# Designing a minibinder for a dienelactone hydrolase family protein

The target was a dienelactone hydrolase family protein from Gammaproteobacteria.

Target sequence: MNRWRYGVAVILGLAAMPAWAAMKTQPVEWKHQGTIFSGVLVYDDGDQDKRPGLVMVPNWKGVNESAIEKAKQLAGDDYVVLVADVYGKGVRPKTDAEAGPVATKLRNDRPLLRARALEAVNVLKAQVGKAPLDASRIGAVGFCFGGTTVLELARAGAPLAGVVSLHGGLGSP

Starting binder: QEYLYFVNIEANGIPITLVYKSKKPVKKSKRRVVLGEDYEVSEEMKEAFEILKKVLPIEKLIDILLKLELSDDEEEEEE

Predicted starting complex, target first:
């Protein structure tokens, strides 16, 4: 008689998803000082609890699949991560030989590097209401060149809860 | 008003810098590292963790970052 009720229960049981399947990766574009940037927002979309945010600045090859995979692991269900682009859309060095000049040029223009990194912080904060972000708890993390970048961001007085730099430059001789 | 503190540590051969802000003024010239007392390096790390853990799960974050760096990350030629 009520076969449709049993079908509904089965459908609900089949709708169960693995936790990692709720991991969202969302391209985010922004413009700053005439340059377009393209980063990636990463967070667990299956949990609505607000969580701290991280600006993640990748190594000198920039925003690529390797950086996005690191961001997924950092995010888990504990963080909203923005993989920050400080190079500009379409600037994605594929080799160390290509990356070196790009990173060096930006590292030697510290005001520009700081301004671009700060804009990435602003972009992450703007995700409040779109992602489960607690904007009162924003940190920055960086690898190698990204480590240098987040240290410069801290020195610029960015409104960050804290900074973690792995293998980054500590200063100039 | 606020002071910016940098704490340098090394974990598994990887240099890590922790940066936090504190309103507590500390005379840096009055801080002394007594050689042969490992607690002083631990004390600086403890202070950083105590401040950062109020706003971020800093110990878990560092463990995750070290795992990512050691497992499959490319090292850059950083000068």
């Amino acid at each position: 008689m009520n076969r449709w009720r049993y079908g509904v229960a089965v459908i609900l049981g089949l709708a169960a998803m693995p936790a990692w399947a709720a991991m969202k990766t969302q391209p985010v574009e922004w413009k700053h000082q005439g340059t377009i940037f393209s980063g990636v927002l990463v967070y667990d979309d299956g949990d609505q609890d607000k969580r701290p945010g991280l600006v993640m600045v990748p190594n000198w090859k920039g925003v690529n699949e390797s950086a996005i995979e690191k961001a997924k692991q950092l995010a888990g269900d504990d963080y909203v991560v923005l993989v920050a682009d400080v190079y500009g859309k379409g600037v994605r060095p594929k080799t160390d030989a290509e990356a070196g000049p790009v990173a060096t040029k930006l590292r030697n223009d510290r005001p520009l590097l700081r301004a671009r990194a700060l804009e990435a912080v602003n972009v992450l904060k703007a995700q409040v209401g779109k992602a489960p972000l607690d904007a009162s708890r924003i940190g920055a993390v960086g690898f190698c060149f990204g480590g240098t970048t987040v240290l410069e961001l801290a020195r610029a007085g960015a409104p960050l809860a804290g900074v973690v730099s792995l293998h980054g430059g500590l200063g100039s001789p | 008003q606020e002071y910016l503190y940098f704490v340098n540590i090394e974990a598994n051969g990887i240099p890590i810098t922790l940066v936090y802000k504190s309103k507590k003024p500390v005379k840096k010239s009055k801080r002394r590292v007594v050689l042969g007392e490992d607690y002083e390096v631990s004390e600086e790390m403890k202070e950083a963790f105590e401040i950062l853990k109020k706003v971020l799960p800093i110990e878990k974050l560092i463990d995750i970052l070290l795992k990512l760096e050691l497992s499959d990350d490319e090292e850059e030629e950083e000068e």

Every structure and outcome here was predicted by computer, not measured in a lab.

## The strand pairing and the binder's tail

In trial 1, V19S and D73F yielded a binder predicted to grip less firmly than its parent, the best design so far. On the binder's second strand, S19 kept valine's backbone hydrogen bond to target V163 but lost its packing against A154 and V163. In the tail, F73 gained contact with target K70 and F143. A polar serine may suit that hydrophobic patch poorly, though either mutation could have been responsible.

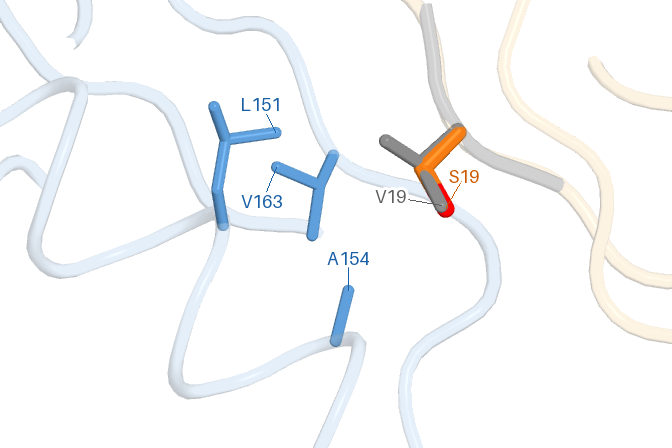
V19S beside target L151, A154 and V163, with the old side chain gray, the new one orange and target residues blue. The close-ups each come from a single predicted structure, whose polar contacts are dashed; only those that persist from model to model count as bonds in the text.

Trial 2 combined L68I, E74D and E79Q in the tail, and predicted binding came out tighter. I68 traded target F143 for L74, while Q79 only grazed R107. Where E74 had brushed the surface, the shorter D74 hydrogen-bonded to target N59 and formed a salt bridge with K70. That was a plausible, though not isolated, source of the gain. All three mutations were carried forward.

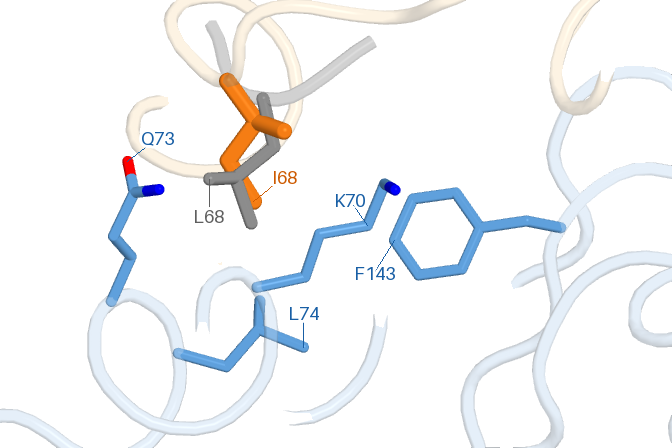
L68I with target K70, Q73, L74 and F143.

Adding L52F and E78M in trial 3 made predicted binding much weaker. F52, in the first helix, settled against target G162, but M78 gave up glutamate's packing on the positively charged R107. Binder F6 also lost target L151 and R155, so the damage may have spread beyond the mutated sites.

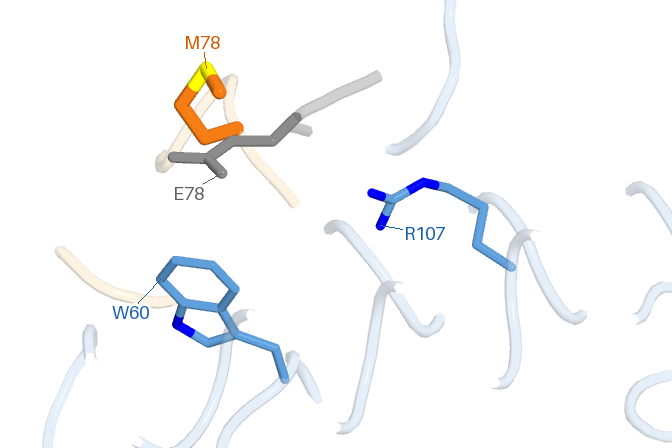
E78M near target W60 and R107.

## The turn between the helices

After P57G in trial 4, predicted affinity was higher. Proline had packed against target P52 and Y79; glycine instead made a backbone hydrogen bond to Y79. Neighboring binder L56 gained one too, and moved onto target G139 and G162. Glycine's flexibility probably let the turn settle more snugly. This design became the parent.

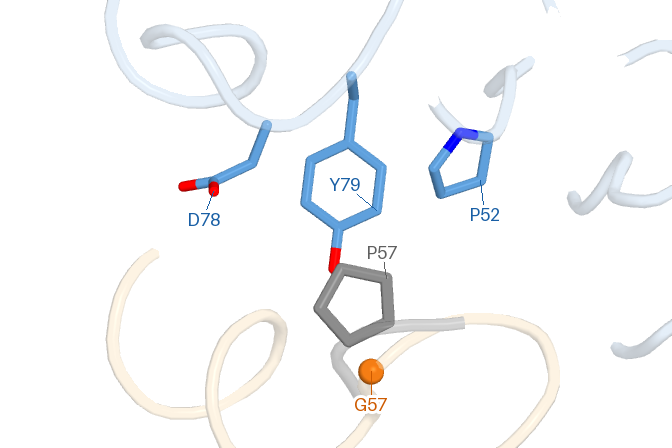
P57G with target P52, D78 and Y79.

With L18I, L56G and E78R, the trial 5 binder was predicted to bind far less readily. I18 still met target V164, but R78 lost the contact with C144. G56 lost both the Y79 hydrogen bond and leucine's packing on target G139, A161 and G162, probably leaving that surface poorly filled.

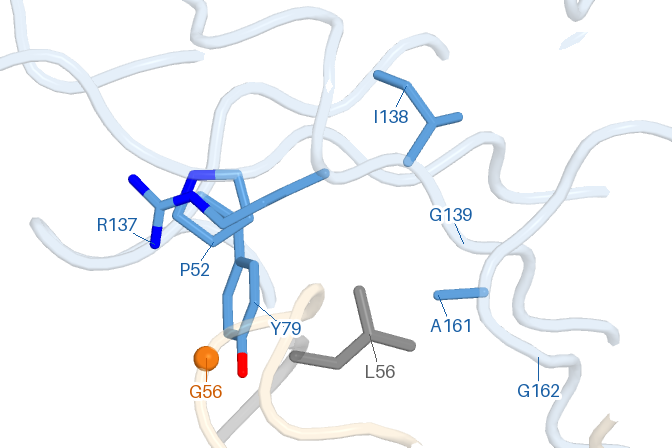
L56G near target Y79, G139, A161 and G162.

Trial 6, with V55D, L56F and E78Q, was likely a major setback. F56 kept the Y79 bond and reached more of the target, including L54 and I138, while Q78 moved from C144 to W60. D55 lost valine's packing on target R137 and A161. The charge or the bulky ring may have fitted badly; broader contact at position 56 did not rescue the design.

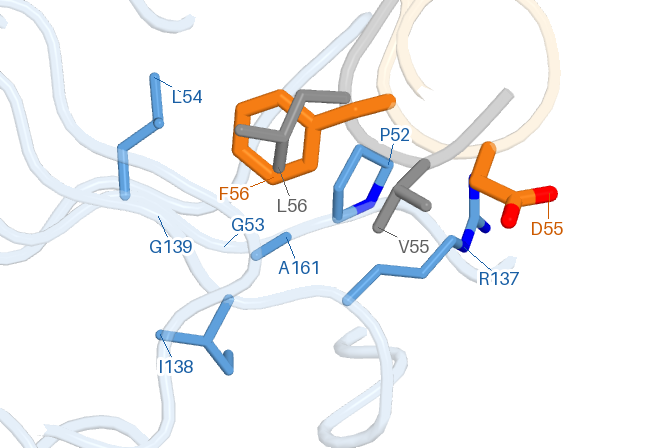
L56F and V55D with target P52, L54, R137, I138 and A161.

## The second helix and its neighbors

In trial 7, I64A and D74E gave a modelled grip looser than the parent's. A64 still touched target L74, and E74 kept the bonds to N59 and K70. However, binder D73 lost its hydrogen bond to target W60, hinting that the longer acid displaced the tail.

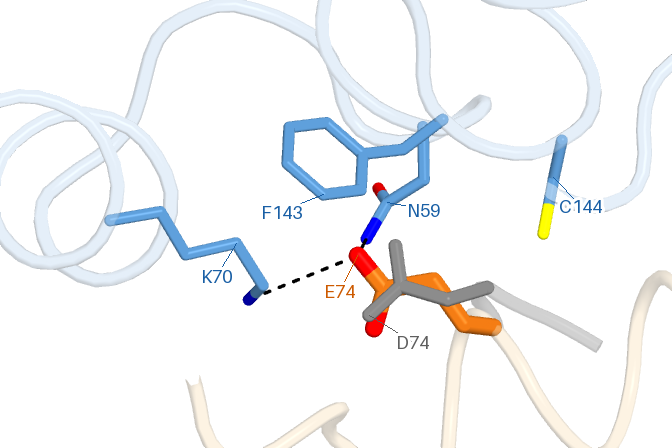
D74E with target N59, K70, F143 and C144.

Trial 8 tested L18M, I64R and E77N, and binding was likely far looser. R64 gained a salt bridge to target D78 and hydrogen bonds to the L74 and A75 backbone. Meanwhile, M18 largely left target V164 and N77 lost W60. Those packing losses may have outweighed the new polar bonds.

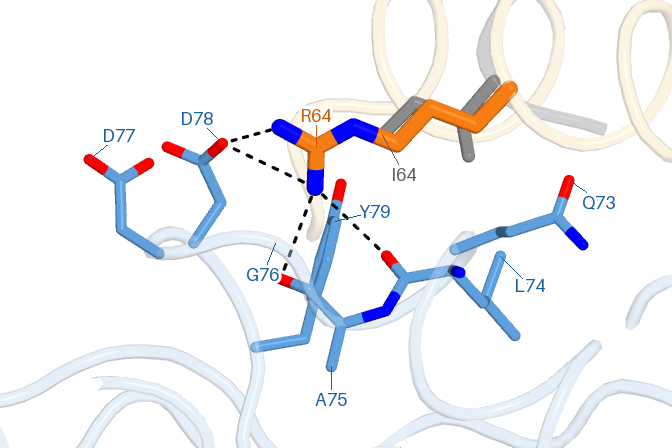
I64R with target L74, A75 and D78.

Introducing I14Y and K60H in trial 9 weakened predicted binding sharply. On the second strand, Y14 lost isoleucine's contact with target L166. H60 hydrogen-bonded to target D78, but the salt bridge was gone, as expected for a mostly neutral side chain. Either loss could have mattered.

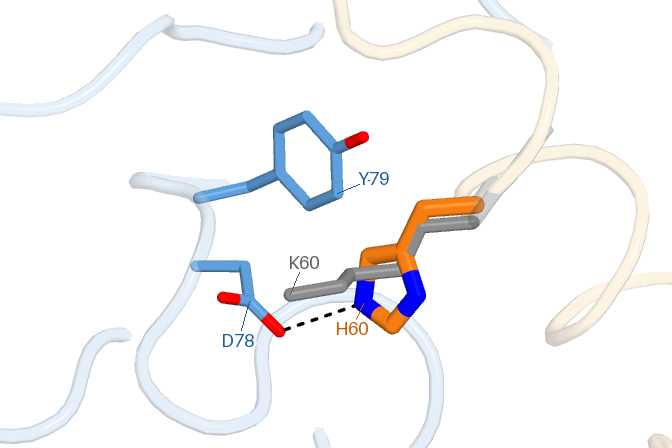
K60H beside target D78 and Y79.

## The strands and the flanking contacts

After L4Q, T17L and D74L in trial 10, computed affinity was lower. The binder adopted a different pose, with Q4 leaving target A154 to pair with the G169 backbone. L17 lost threonine's backbone bond to S165 and packing on L151, and leucine at 74 could not replace aspartate's polar bonds. The rearrangement obscured each mutation's share.

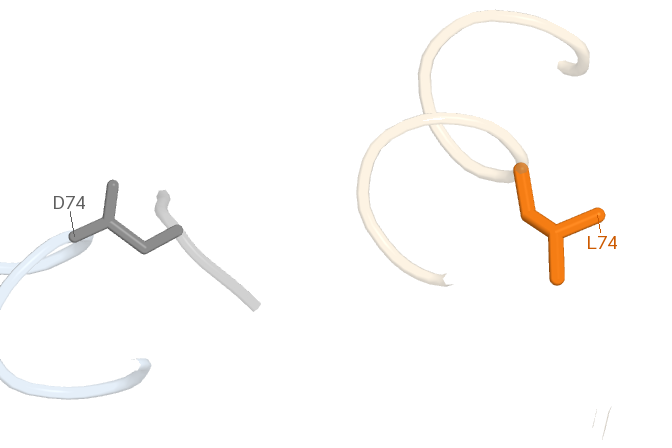
D74L, with the old binder laid onto the new pose and no target residue close enough to draw.

Carrying F6L, G57A and E69D, the trial 11 binder was expected to bind less readily. A57 kept the bond to target Y79, and D69 remained peripheral. On the first strand, L6 lost phenylalanine's packing against target L151 and R155, suggesting that the ring's reach mattered.

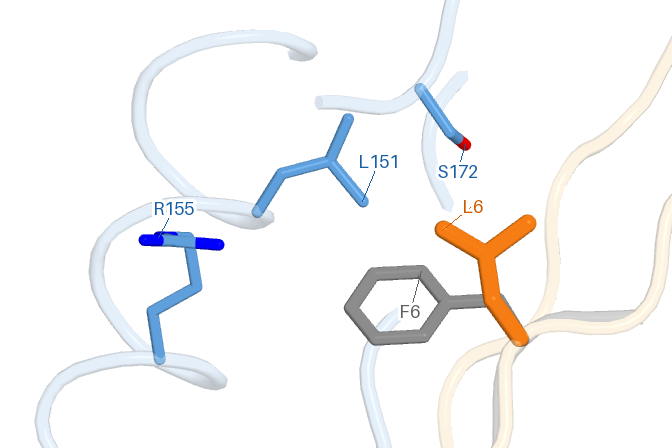
F6L near target L151, R155 and S172.

Trial 12's I64M and E77M were likely a step backward. M77 still rested on target W60, but M64 only skimmed Q73 and L74. Branched isoleucine may hold against target L74 better than flexible methionine does.

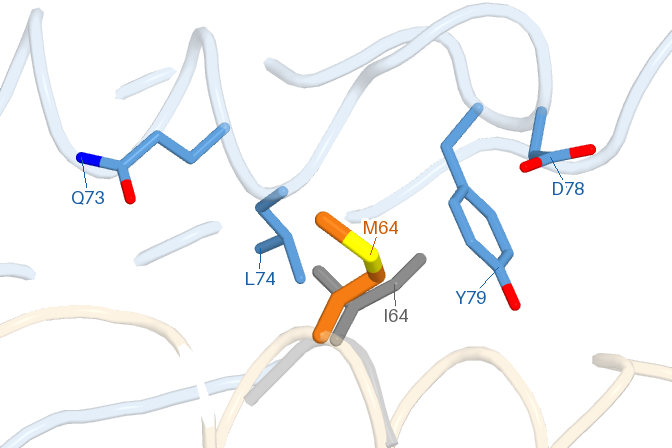
I64M near target Q73, L74, D78 and Y79.

In trial 13, K21P alone produced a binder predicted to hold less firmly. Lysine, on the second strand, had hydrogen-bonded to the backbone of target A158. Proline cannot donate that bond and merely brushed L160 and A161. Binder F6 and I14 also lost L151 and L166, respectively, suggesting a wider disturbance of the strands.

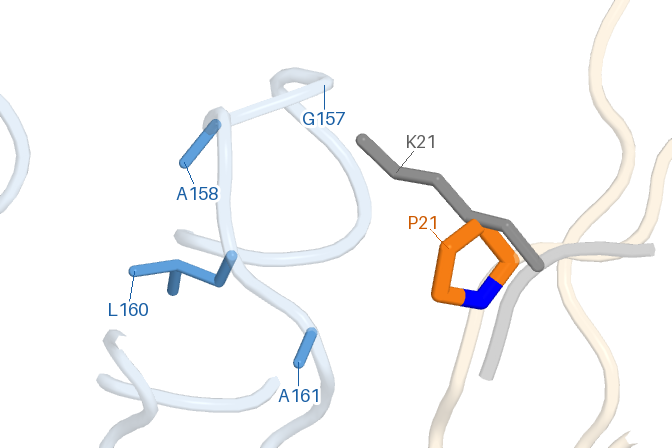
K21P near target G157, A158, L160 and A161.

Trial 14 brought F6Q, L18P and I68L, and predicted binding was far looser. The pose shifted: Q6 moved to target H167 and L170, P18 lost V164, and binder P15 lost its backbone pairing with H167. L68 regained target F143. Proline tends to disrupt strands, making it a reasonable suspect.

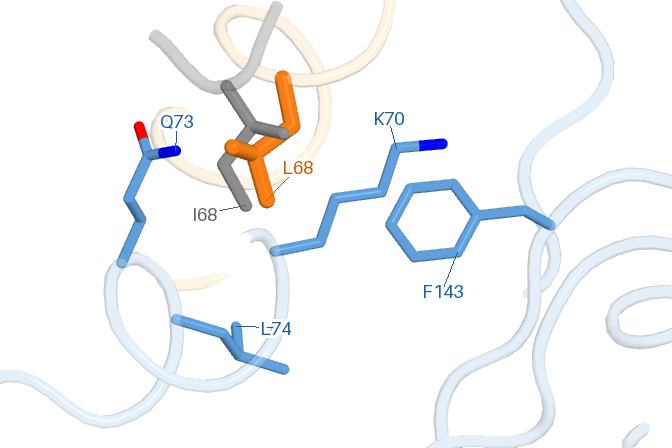
I68L with target K70, Q73, L74 and F143.

## The hydrophobic face around target F143 and V164

Adding L52D, K67M and L70E in trial 15 greatly weakened modelled binding. None of the new residues held a steady target contact. Positions 52 and 67 had been marginal already, but binder L70 had packed on target F143, an aromatic surface that probably suits glutamate poorly.

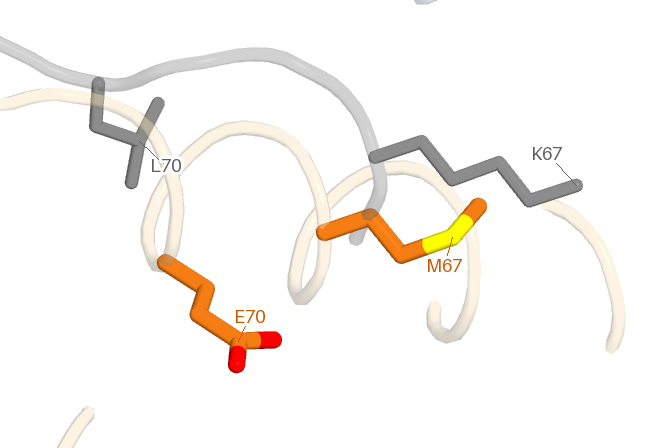
L70E and K67M, with the old binder laid onto the new pose and no target residue close enough to draw.

After L70V and D74E in trial 16, predicted affinity was much lower. V70 also lost target F143, suggesting that length matters here alongside hydrophobicity. Unlike in trial 7, E74 lost the bonds to target N59 and K70, so its placement apparently depended on its surroundings.

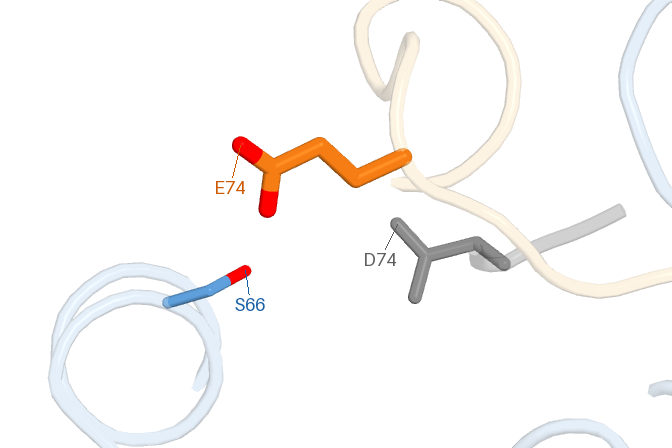
D74E near target S66, with the old binder laid onto the new pose.

With I16D and L18P, trial 17's binder was predicted to bind far less readily. Neither residue kept steady contact, and the pose shifted. As in trial 14, the packing on target V164 from position 18 and the pairing of binder P15 with H167 disappeared. Proline may again have broken the strand, with aspartate adding charge beside target V164 and L166.

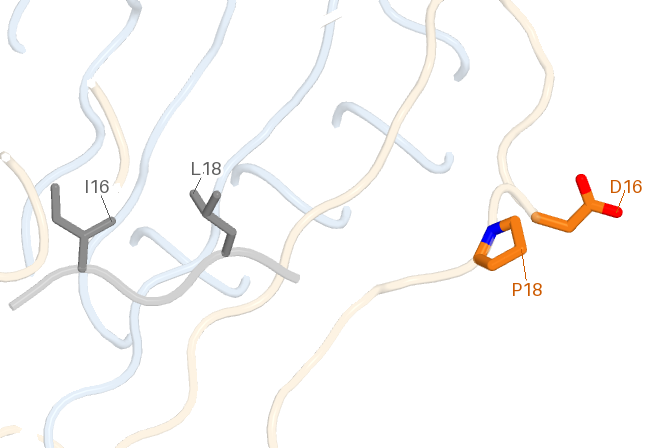
I16D and L18P, with the old binder laid onto the new pose and no target residue close enough to draw.

Trial 18, with V19A and V55A, was likely an improvement. A19 kept the backbone bond to target V163 but shed valine's packing, and A55 only grazed R137 and A161. The contacts did not explain the gain. Since S19 had lost the same packing, that loss alone probably did not explain trial 1. Both mutations were kept.

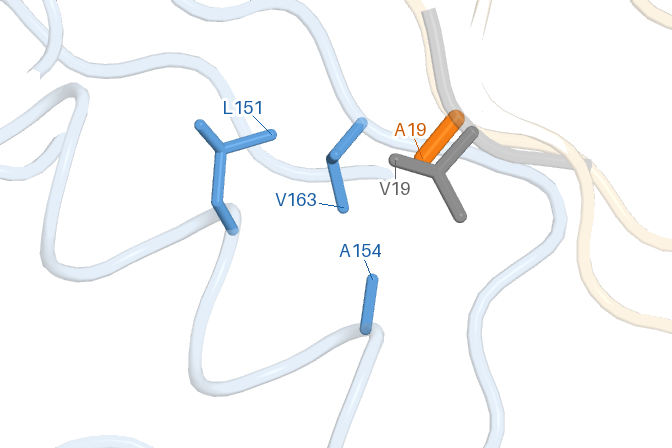
V19A with target L151, A154 and V163.

## What this target wants

The best design came from trial 18 and carried V19A, V55A, P57G, L68I, E74D and E79Q. It was predicted to bind far better than the start, with a confidently modelled interface.

Final binder: QEYLYFVNIEANGIPITLAYKSKKPVKKSKRRVVLGEDYEVSEEMKEAFEILKKALGIEKLIDILLKIELSDDDEEEEQ

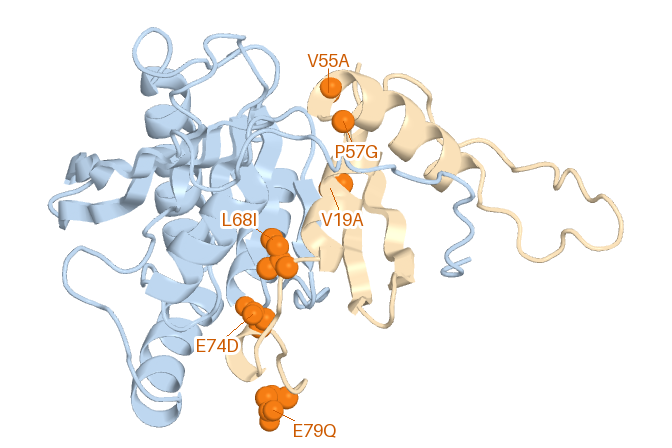
The final complex, with the target pale blue, the binder pale orange and side chains that differ from the start as orange spheres.

The predictions favored an intact strand, with binder P15, T17 and A19 pairing along target H167, S165 and V163, and binder K21 bonding to A158. Around it they favored an aromatic at position 6 against target L151 and R155, and aliphatic residues at 14 and 18 against L166 and V164.

Across the helices and tail, they favored leucine at 56, glycine at 57 beside target Y79, and alanine over charge at 55. Binder L61, I64, L65 and L70 covered the hydrophobic face of target L74, V141 and F143. At its edges, binder K60 paired with target D78, and the short acids D73 and D74 with target K61 and K70.

The predictions argued against proline at 18 or 21, charge on hydrophobic patches, and shortening L56 or L70. Most of these preferences came from combined mutations; only P57G and K21P were tested alone.